# Nanobody variants against the Defence against restriction A C-terminal domain-containing protein

The target is the Defence against restriction A C-terminal domain-containing protein, or possibly one domain of it.

Target sequence: MKYKYYSLERPVMPGTYPKPKDNPAMLIHNFNSREYVPEIGRMACGYIEYDKPLENKDIDGYELMPAAFFS

Starting nanobody, numbered sequentially along the chain: QVQLQESGGGLVQAGGSLRLSCTYSGQIFDDTPLGWFRQAPGKERETVATINYLSGYPQYADAVKGRFTISRDNAKDTVYLEMNSLKPEDTAVYYCASFRWLRRSRWEYNWGQGTQVTVSS

Predicted starting complex, target first:
């Protein structure tokens, strides 16, 4: 199972994403530049995937936005 | 709250065409996606096609690219899915949905009741 989160304000790099217990980041992908992401209707700098969902405090605190679609 | 209602489903032979309609009510303030999802028996719901509310940017699942066309008429608060070259694997309940980003880091998903599309071989 994968849970995808777009980083709205900055590239995904050490210090910009949460590291919950027993839920390591599975994939990190940064765009070449901030780009429009139709799936969320927002600009973003990249995304990060986890095996388990993040808690709302981490989503909000790290300025992430979950992908709208399940895929 | 956004409310959605689908119509236009039915039975069609493989290679045939159908046009689905989805009327929606309520306010959409954002360029978030709305459009069509489907669920075949025993399978998970999957994205078919979406269109962004303000920009009109369309997206399609790979399985339907070149066969399906999504469009909208915001004057009628309606989204359409034109389905051509239908295959038996397109058989599913088709749902219209809209997605609204709420404060407190969550999506609000609004789903229609669904309309059955059956493609016979």
């Amino acid at each position: 199972m994968k849970y995808k989160y777009y980083s709205l304000e900055r590239p995904v790099m050490p210090g910009t994403y949460p590291k919950p217990k027993d839920n390591p980041a599975m994939l990190i992908h940064n765009f070449n530049s901030r780009e429009y992401v139709p799936e969320i209707g927002r600009m973003a700098c990249g995304y990060i995937e986890y095996d388990k969902p993040l808690e709302n405090k981490d989503i909000d605190g790290y300025e992430l936005m979950p992908a709208a679609f399940f895929s | 709250q956004v409310q959605l209602q689908e119509s236009g489903g039915g039975l069609v032979q493989a290679g045939g065409s159908l046009r689905l309609s989805c009327t929606y009510s309520g306010q959409i303030f954002d360029d978030t996606p709305l459009g069509w999802f489907r669920q075949a028996p025993g399978k998970e719901r999957e994205t078919v096609a979406t269109i962004n509310y303000l920009s009109g940017y369309p997206q399609y699942a790979d399985a339907v690219k070149g066969r399906f066309t999504i469009s909208r008429d915001n004057a009628k608060d309606t989204v359409y899915l034109e389905m051509n070259s239908l295959k038996p694997e397109d058989t599913a309940v088709y749902y219209c949905a809209s997605f609204r980003w709420l404060r407190r880091s969550r999506w609000e998903y609004n789903w229609g009741q669904g309309t059955q599309v059956t493609v016979s071989s």

Every structure described here, and every gain, loss or lack of change in binding, comes from computation rather than measurement.

## The binder's CDR2 and CDR3 loops

The first variant changes the binder's asparagine 52 to threonine, in CDR2, and is predicted to bind more weakly than the starting design. Neither has a reliable placement on the target, so contacts cannot explain the difference.

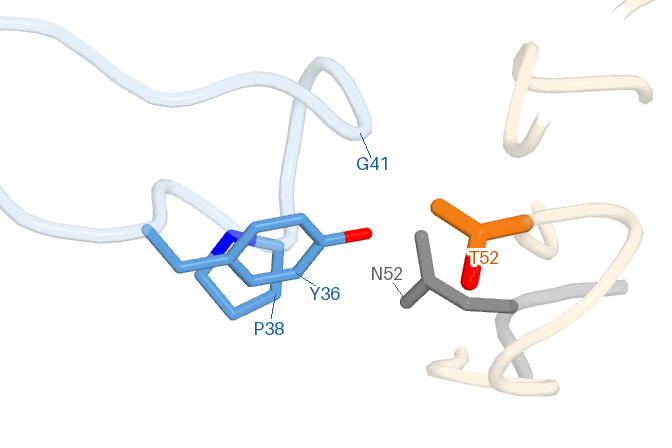
Asparagine 52 to threonine near target Tyr36, Pro38 and Gly41, with the old side chain gray, the new one orange and target residues blue. The close-ups each come from a single predicted structure, whose polar contacts are dashed; some don't hold up in repeat predictions, and the text doesn't count them.

Changing leucine 54 to valine in CDR2, with tryptophan 101 to tyrosine and serine 105 to asparagine in CDR3, also gives weaker predicted binding. The placement remains uncertain, and the effects of the three replacements cannot be separated.

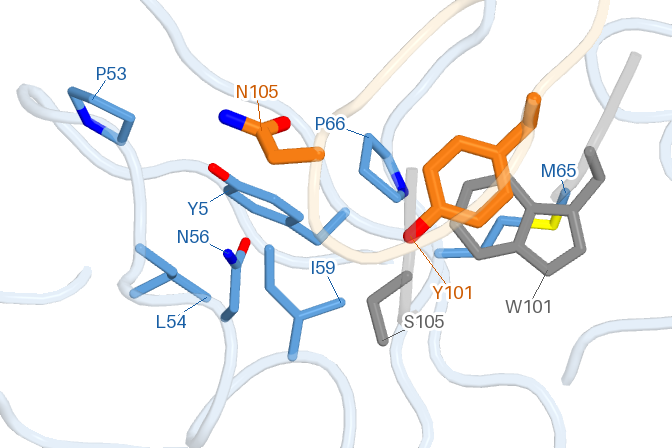
Tryptophan 101 to tyrosine and serine 105 to asparagine, with target residues including Asn56, Ile59, Met65 and Pro66.

With tyrosine 109 to phenylalanine, in CDR3, the nanobody is predicted to bind more weakly. The ring loses its hydroxyl, but no dependable model shows what that group might touch. The starting design remains the running best.

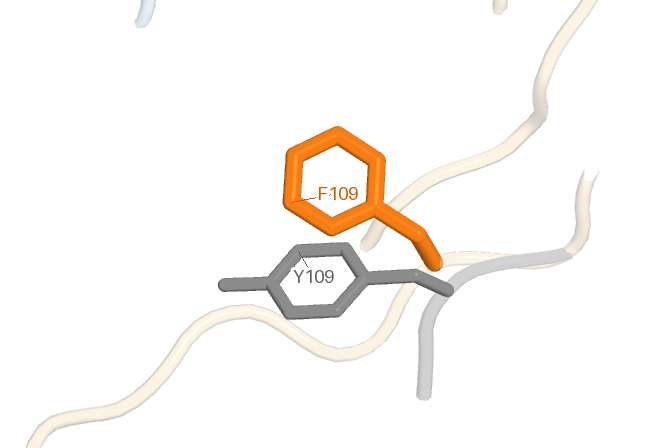
Tyrosine 109 to phenylalanine, with the old binder laid onto the new pose and no target residue close enough to draw.

Serine 105 to asparagine, made alone, is predicted to bind more tightly and becomes the running best. The complex now has a defined pose, with the binder's Asn105 against Ile59 in a target helix. The longer side chain may reach a surface that serine cannot. The earlier loss with this replacement therefore presumably involved its companions.

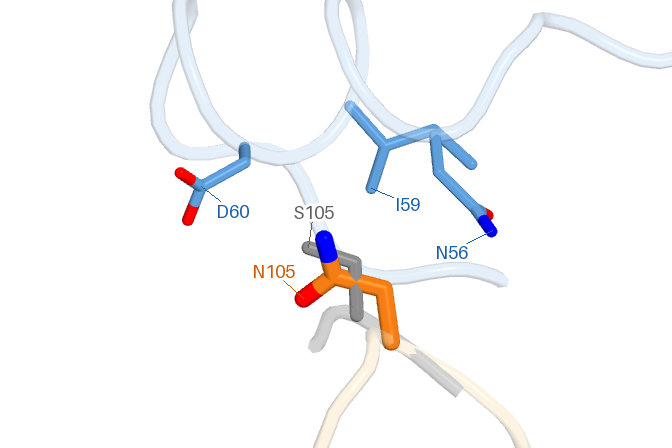
Serine 105 to asparagine beside target Asn56, Ile59 and Asp60.

## The target's C-terminal loop

On this new background, tyrosine 109 to phenylalanine is predicted to bind much more weakly. In the running best, the binder's Tyr109 hydrogen bonds to the backbone of target Ala68 and rests against Phe70. Phenylalanine cannot make that bond, which may be why the variant has no settled pose.

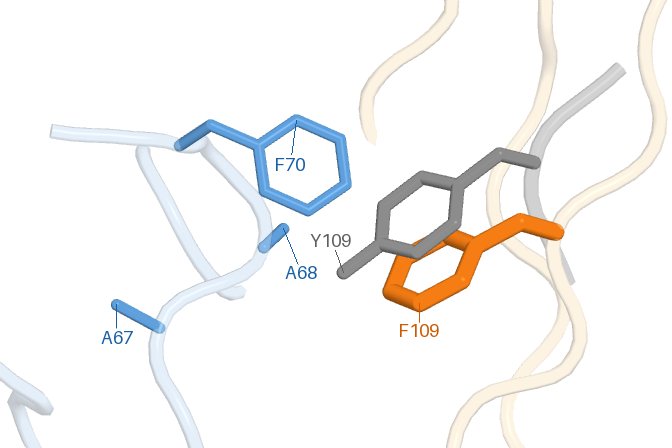
Tyrosine 109 to phenylalanine near target Ala67, Ala68 and Phe70.

Much weaker binding is also predicted for tyrosine 109 to glutamate, and the pose is again uncertain. Glutamate is polar, but it has no ring to lay against target Phe70 and, when charged, no side-chain hydrogen to donate. Together, the replacements suggest that this arrangement depends on tyrosine's hydroxyl, and perhaps on its ring too.

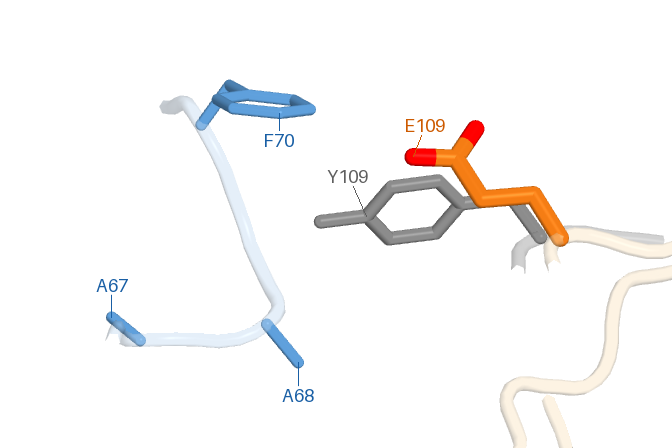
Tyrosine 109 to glutamate, with the variant laid onto the earlier pose beside target Ala67, Ala68 and Phe70.

## The target's strands and helix

A variant combining asparagine 52 to threonine, tyrosine 57 to phenylalanine and tryptophan 101 to tyrosine is predicted to bind far more weakly. Beforehand, the binder's Asn52 hydrogen bonds to target Tyr36 and the Pro38 backbone, while its Tyr57 lies against Pro38. Its Trp101 covers target Met65 and Pro66. No reliable pose remains to show which change matters.

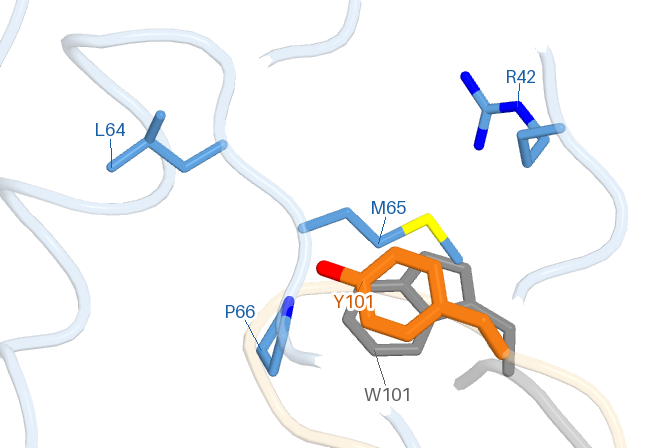
Tryptophan 101 to tyrosine near target Arg42, Leu64, Met65 and Pro66.

Proline 33 to lysine in CDR1, together with tryptophan 101 to tyrosine and arginine 104 to glycine in CDR3, is predicted to bind much more tightly. All three replacements pass into the running best. The binder's Tyr101 keeps tryptophan's contacts with target Met65 and Pro66, reaches Leu8, and adds a hydrogen bond to the Leu64 backbone. Tyrosine seems well suited to a hydrophobic patch with a free backbone group at its edge.

The other two positions contribute little direct contact. The binder's Lys33 only grazes the target, where Pro33 lay against Glu39 and Phe69, and Gly104, like the arginine before it, makes only glancing contact with the helix. The pose also shifts: the binder's Asp30 loses its salt bridge to target Arg42, its Asp31 settles against that arginine, and its Asn52 gains a bond to the target's Glu39 backbone. No single replacement can take the credit.

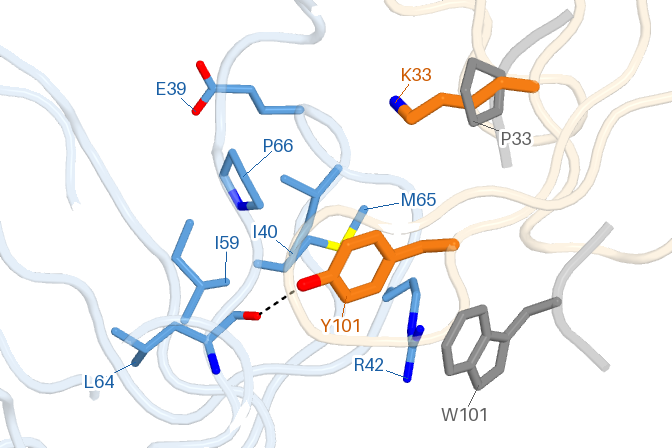
Tryptophan 101 to tyrosine and proline 33 to lysine, with the old binder laid onto the new pose near target residues including Glu39, Ile40, Leu64, Met65 and Pro66.

Predicted binding is far weaker after serine 55 to glycine, phenylalanine 99 to isoleucine and glycine 104 to arginine, and the pose becomes unreliable. In the running best, the binder's Ser55 sits against target Tyr36 and Pro38 and bonds to the Pro38 backbone, while its Phe99 meets target Phe69. Losing a hydroxyl, losing an aromatic ring or restoring bulk beside the helix could each contribute.

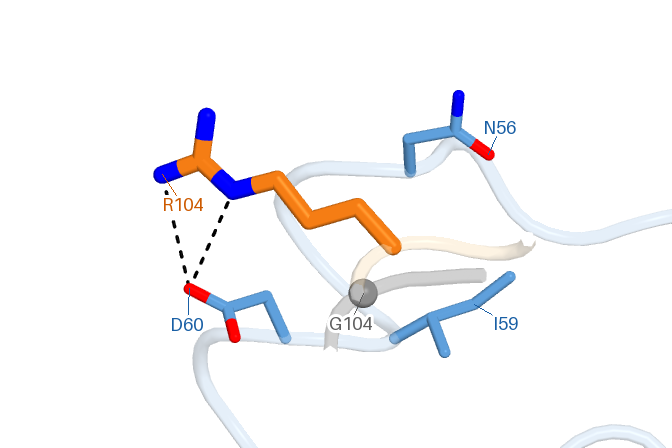
Glycine 104 to arginine beside target Asn56, Ile59 and Asp60.

The next variant carries asparagine 52 to glycine, tyrosine 57 to phenylalanine and tyrosine 101 to aspartate, and is predicted to bind much more weakly. It cannot be placed with confidence. Glycine removes the side chain at a position bonded to the backbone of target Pro38 and Glu39, the residues that the binder's Tyr57 also touches. Aspartate offers a short, charged group to the hydrophobic patch around target Met65, probably a poor match.

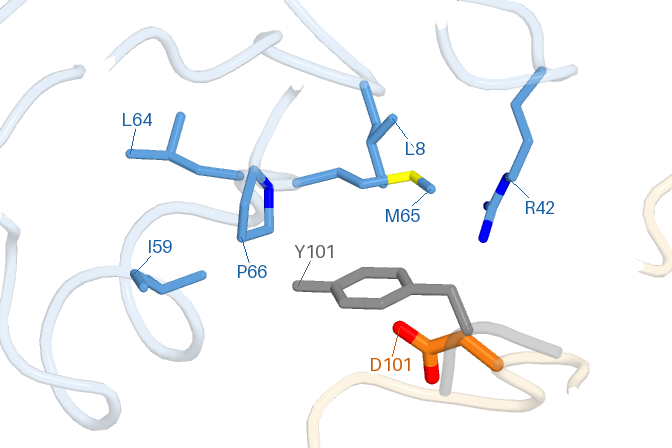
Tyrosine 101 to aspartate, with the variant laid onto the earlier pose near target Leu8, Leu64, Met65 and Pro66.

Serine 55 to aspartate, arginine 103 to glycine and glycine 104 to phenylalanine together give much weaker predicted binding. Here the contacts can still be followed. The binder's Asp55 hydrogen bonds to target Tyr36 but gives up serine's hold on Pro38. Gly103 loses the salt bridge to target Asp60, and although Phe104 now touches that aspartate, it cannot pair with the charge. The binder's Thr47 and Thr50 also leave target Phe69, and the few contacts gained elsewhere apparently do not compensate.

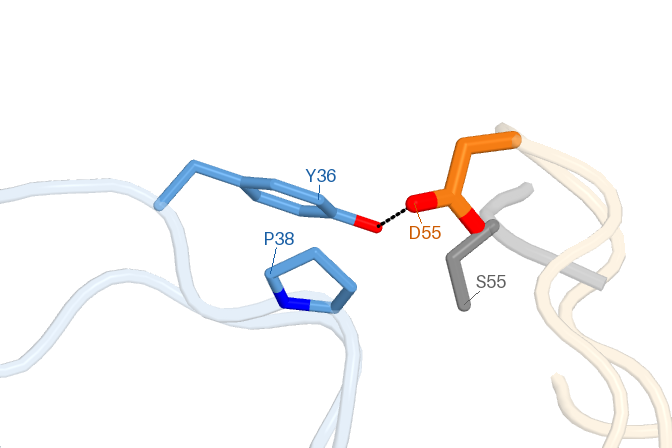
Serine 55 to aspartate beside target Tyr36 and Pro38.

When serine 55 to proline accompanies glycine 104 to arginine and asparagine 105 to serine, the binder is predicted to bind far more weakly and has no stable placement. Proline lacks serine's hydrogen-bond donors for the target's Pro38 backbone and constrains the loop. In the running best, the binder's Asn105 bonds to target Asn56 and touches Pro66, which serine may be too short to do.

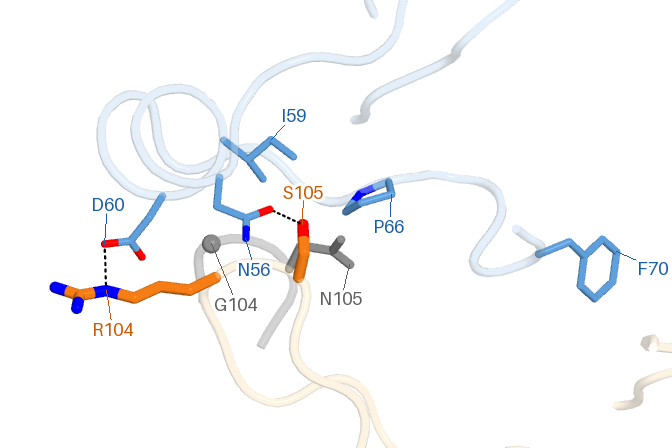
Asparagine 105 to serine and glycine 104 to arginine near target Asn56, Ile59, Asp60 and Pro66.

## The surface around target Phe69 and Met65

A variant with lysine 33 to alanine, asparagine 52 to threonine and tyrosine 57 to phenylalanine is predicted to bind more tightly, and becomes the running best. The binder's Ala33 meets target Phe69, where lysine made only marginal contacts nearby. Thr52 trades asparagine's backbone hydrogen bonds for packing against target Ile40, Gly41 and Phe69. Phe57 keeps tyrosine's contacts with target Pro38 and Glu39, suggesting that the ring is sufficient.

Elsewhere, the binder's Ser55 gains a bond to target Tyr36, and the backbone of its Tyr101 gains one to target Arg42. The binder's Gln59 moves against target Phe69 as its Phe37, Thr47 and Tyr109 leave it. Small, uncharged side chains may fit better around that ring. Thr52 and Phe57 both appeared in weaker predictions earlier, so their value seems to depend on the surrounding sequence.

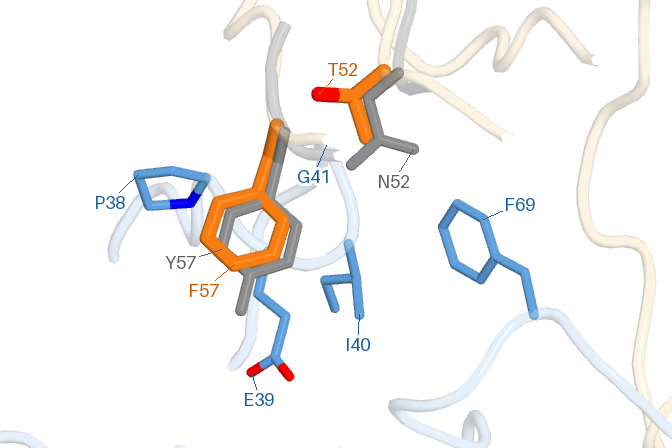
Asparagine 52 to threonine and tyrosine 57 to phenylalanine with target Pro38, Glu39, Ile40, Gly41 and Phe69.

Asparagine 105 to phenylalanine is predicted to bind much more weakly. The ring touches target Asn56, Ile59 and Pro66, but the hydrogen bond to Asn56 is gone. Since asparagine also outperforms serine here, the site appears to favor a polar group of intermediate reach over added hydrophobic bulk.

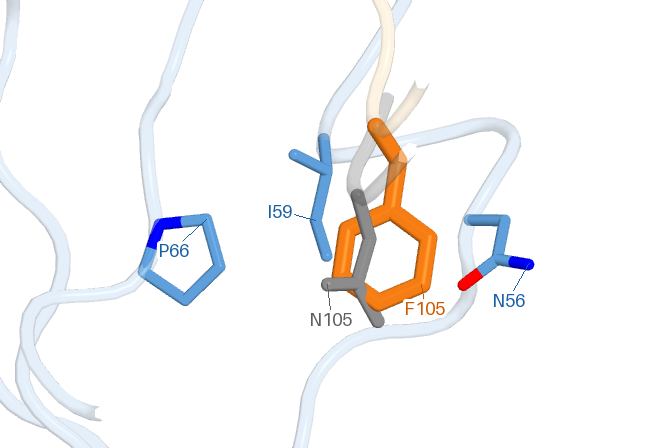
Asparagine 105 to phenylalanine among target Asn56, Ile59 and Pro66.

Far weaker binding is predicted for phenylalanine 57 to valine combined with tyrosine 101 to arginine and glycine 104 to methionine. No dependable pose emerges. Valine offers less surface to target Pro38 and Glu39, and methionine may crowd the helix. Arginine puts a positive charge where the binder's Tyr101 covers target Leu8, Leu64, Met65 and Pro66, close to the likewise positive Arg42.

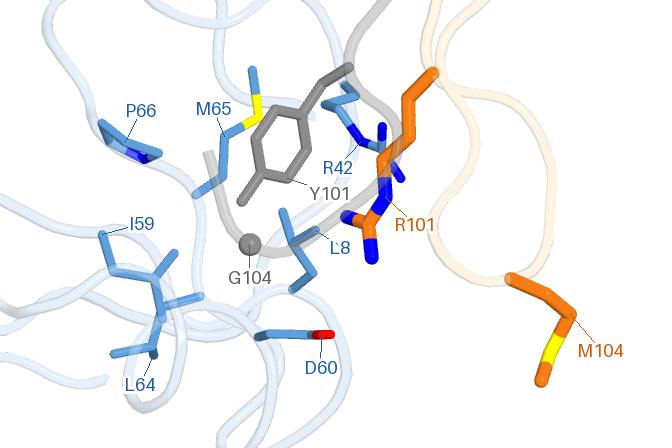
Tyrosine 101 to arginine and glycine 104 to methionine, with the variant laid onto the earlier pose near target Arg42, Asp60, Leu64 and Met65.

The combination of leucine 54 to tryptophan, tyrosine 101 to lysine and glycine 104 to serine is predicted to bind much more weakly, again without a clear placement. Tryptophan may be too large where the binder's Leu54 meets target Tyr36, and serine may restrict a backbone shape that glycine allows. Lysine, like aspartate and arginine, exchanges the ring at position 101 for a charge, although none of these is tested alone.

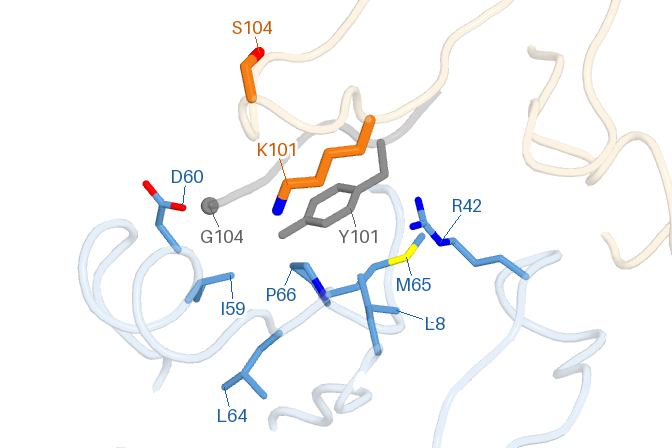
Tyrosine 101 to lysine and glycine 104 to serine, with the variant laid onto the earlier pose near target Arg42, Asp60, Leu64 and Met65.

With threonine 50 to tryptophan, tyrosine 101 to phenylalanine and arginine 103 to asparagine, predicted binding is far weaker and the pose unresolved. The binder's Thr50 lies against target Phe69, where tryptophan may not fit. Phe101 keeps a ring but has no hydroxyl for the target's Leu64 backbone, and Asn103 cannot form a salt bridge with target Asp60.

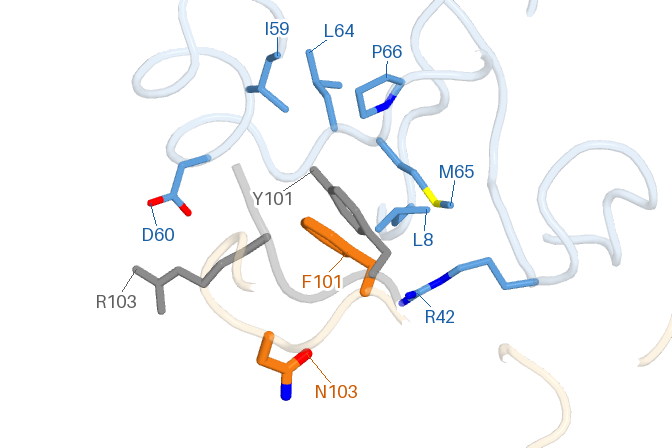
Tyrosine 101 to phenylalanine and arginine 103 to asparagine, with the variant laid onto the earlier pose near target Asp60, Leu64, Met65 and Pro66.

Tryptophan 107 to leucine, in CDR3, is predicted to bind much more weakly. The binder's Trp107 spans target Met65 and Phe69, whereas leucine makes no consistent contact. Other interactions lapse as well, between binder Ser55 and target Tyr36, binder Tyr101 and target Leu64, and binder Arg103 and target Asp60. The large ring probably helps seat the whole interface.

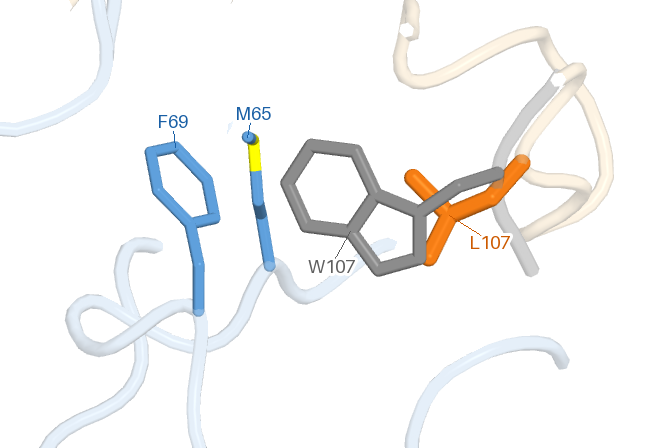
Tryptophan 107 to leucine beside target Met65 and Phe69.

## The interface as a whole

The best design overall carries Ala33, Thr52, Phe57, Tyr101, Gly104 and Asn105. It has a confidently modelled interface and is predicted to bind much more tightly than the starting nanobody.

Final sequence: QVQLQESGGGLVQAGGSLRLSCTYSGQIFDDTALGWFRQAPGKERETVATITYLSGFPQYADAVKGRFTISRDNAKDTVYLEMNSLKPEDTAVYYCASFRYLRGNRWEYNWGQGTQVTVSS

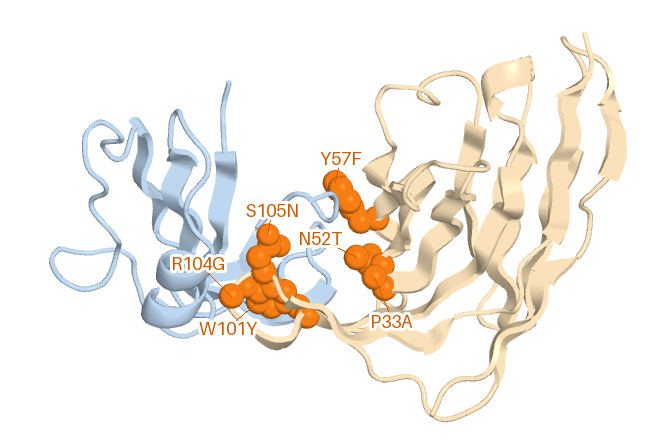
The final complex, with the target pale blue, the binder pale orange and side chains that differ from the start as orange spheres.

The predictions favor aromatic cover for the target's hydrophobic surface. The binder's Trp107 bridges target Met65 and Phe69, while its Tyr101 covers the patch from Leu8 to Pro66 and bonds to the Leu64 backbone. Target Phe69 is enclosed by the binder's small Ala33, Thr50 and Thr52, along with its Phe99 and Gln59, the last of which bonds to the target's loop backbone.

At the edges, the predictions favor specific polar partners. The binder's Asn105 pairs with target Asn56 and its Arg103 with Asp60, with a glycine between them. In CDR2, Ser55 bonds to target Tyr36 and the Pro38 backbone, beside a ring at position 57.

The clearest things to avoid, each tested alone, are serine or phenylalanine at binder position 105, leucine at 107, and loss of Tyr109, although that tyrosine was tested only in earlier designs and makes no steady contact in the final model. Combined replacements argue more tentatively against a charge at 101, a side chain at 104, large rings at 50 or 54, and giving up Ser55 or Arg103.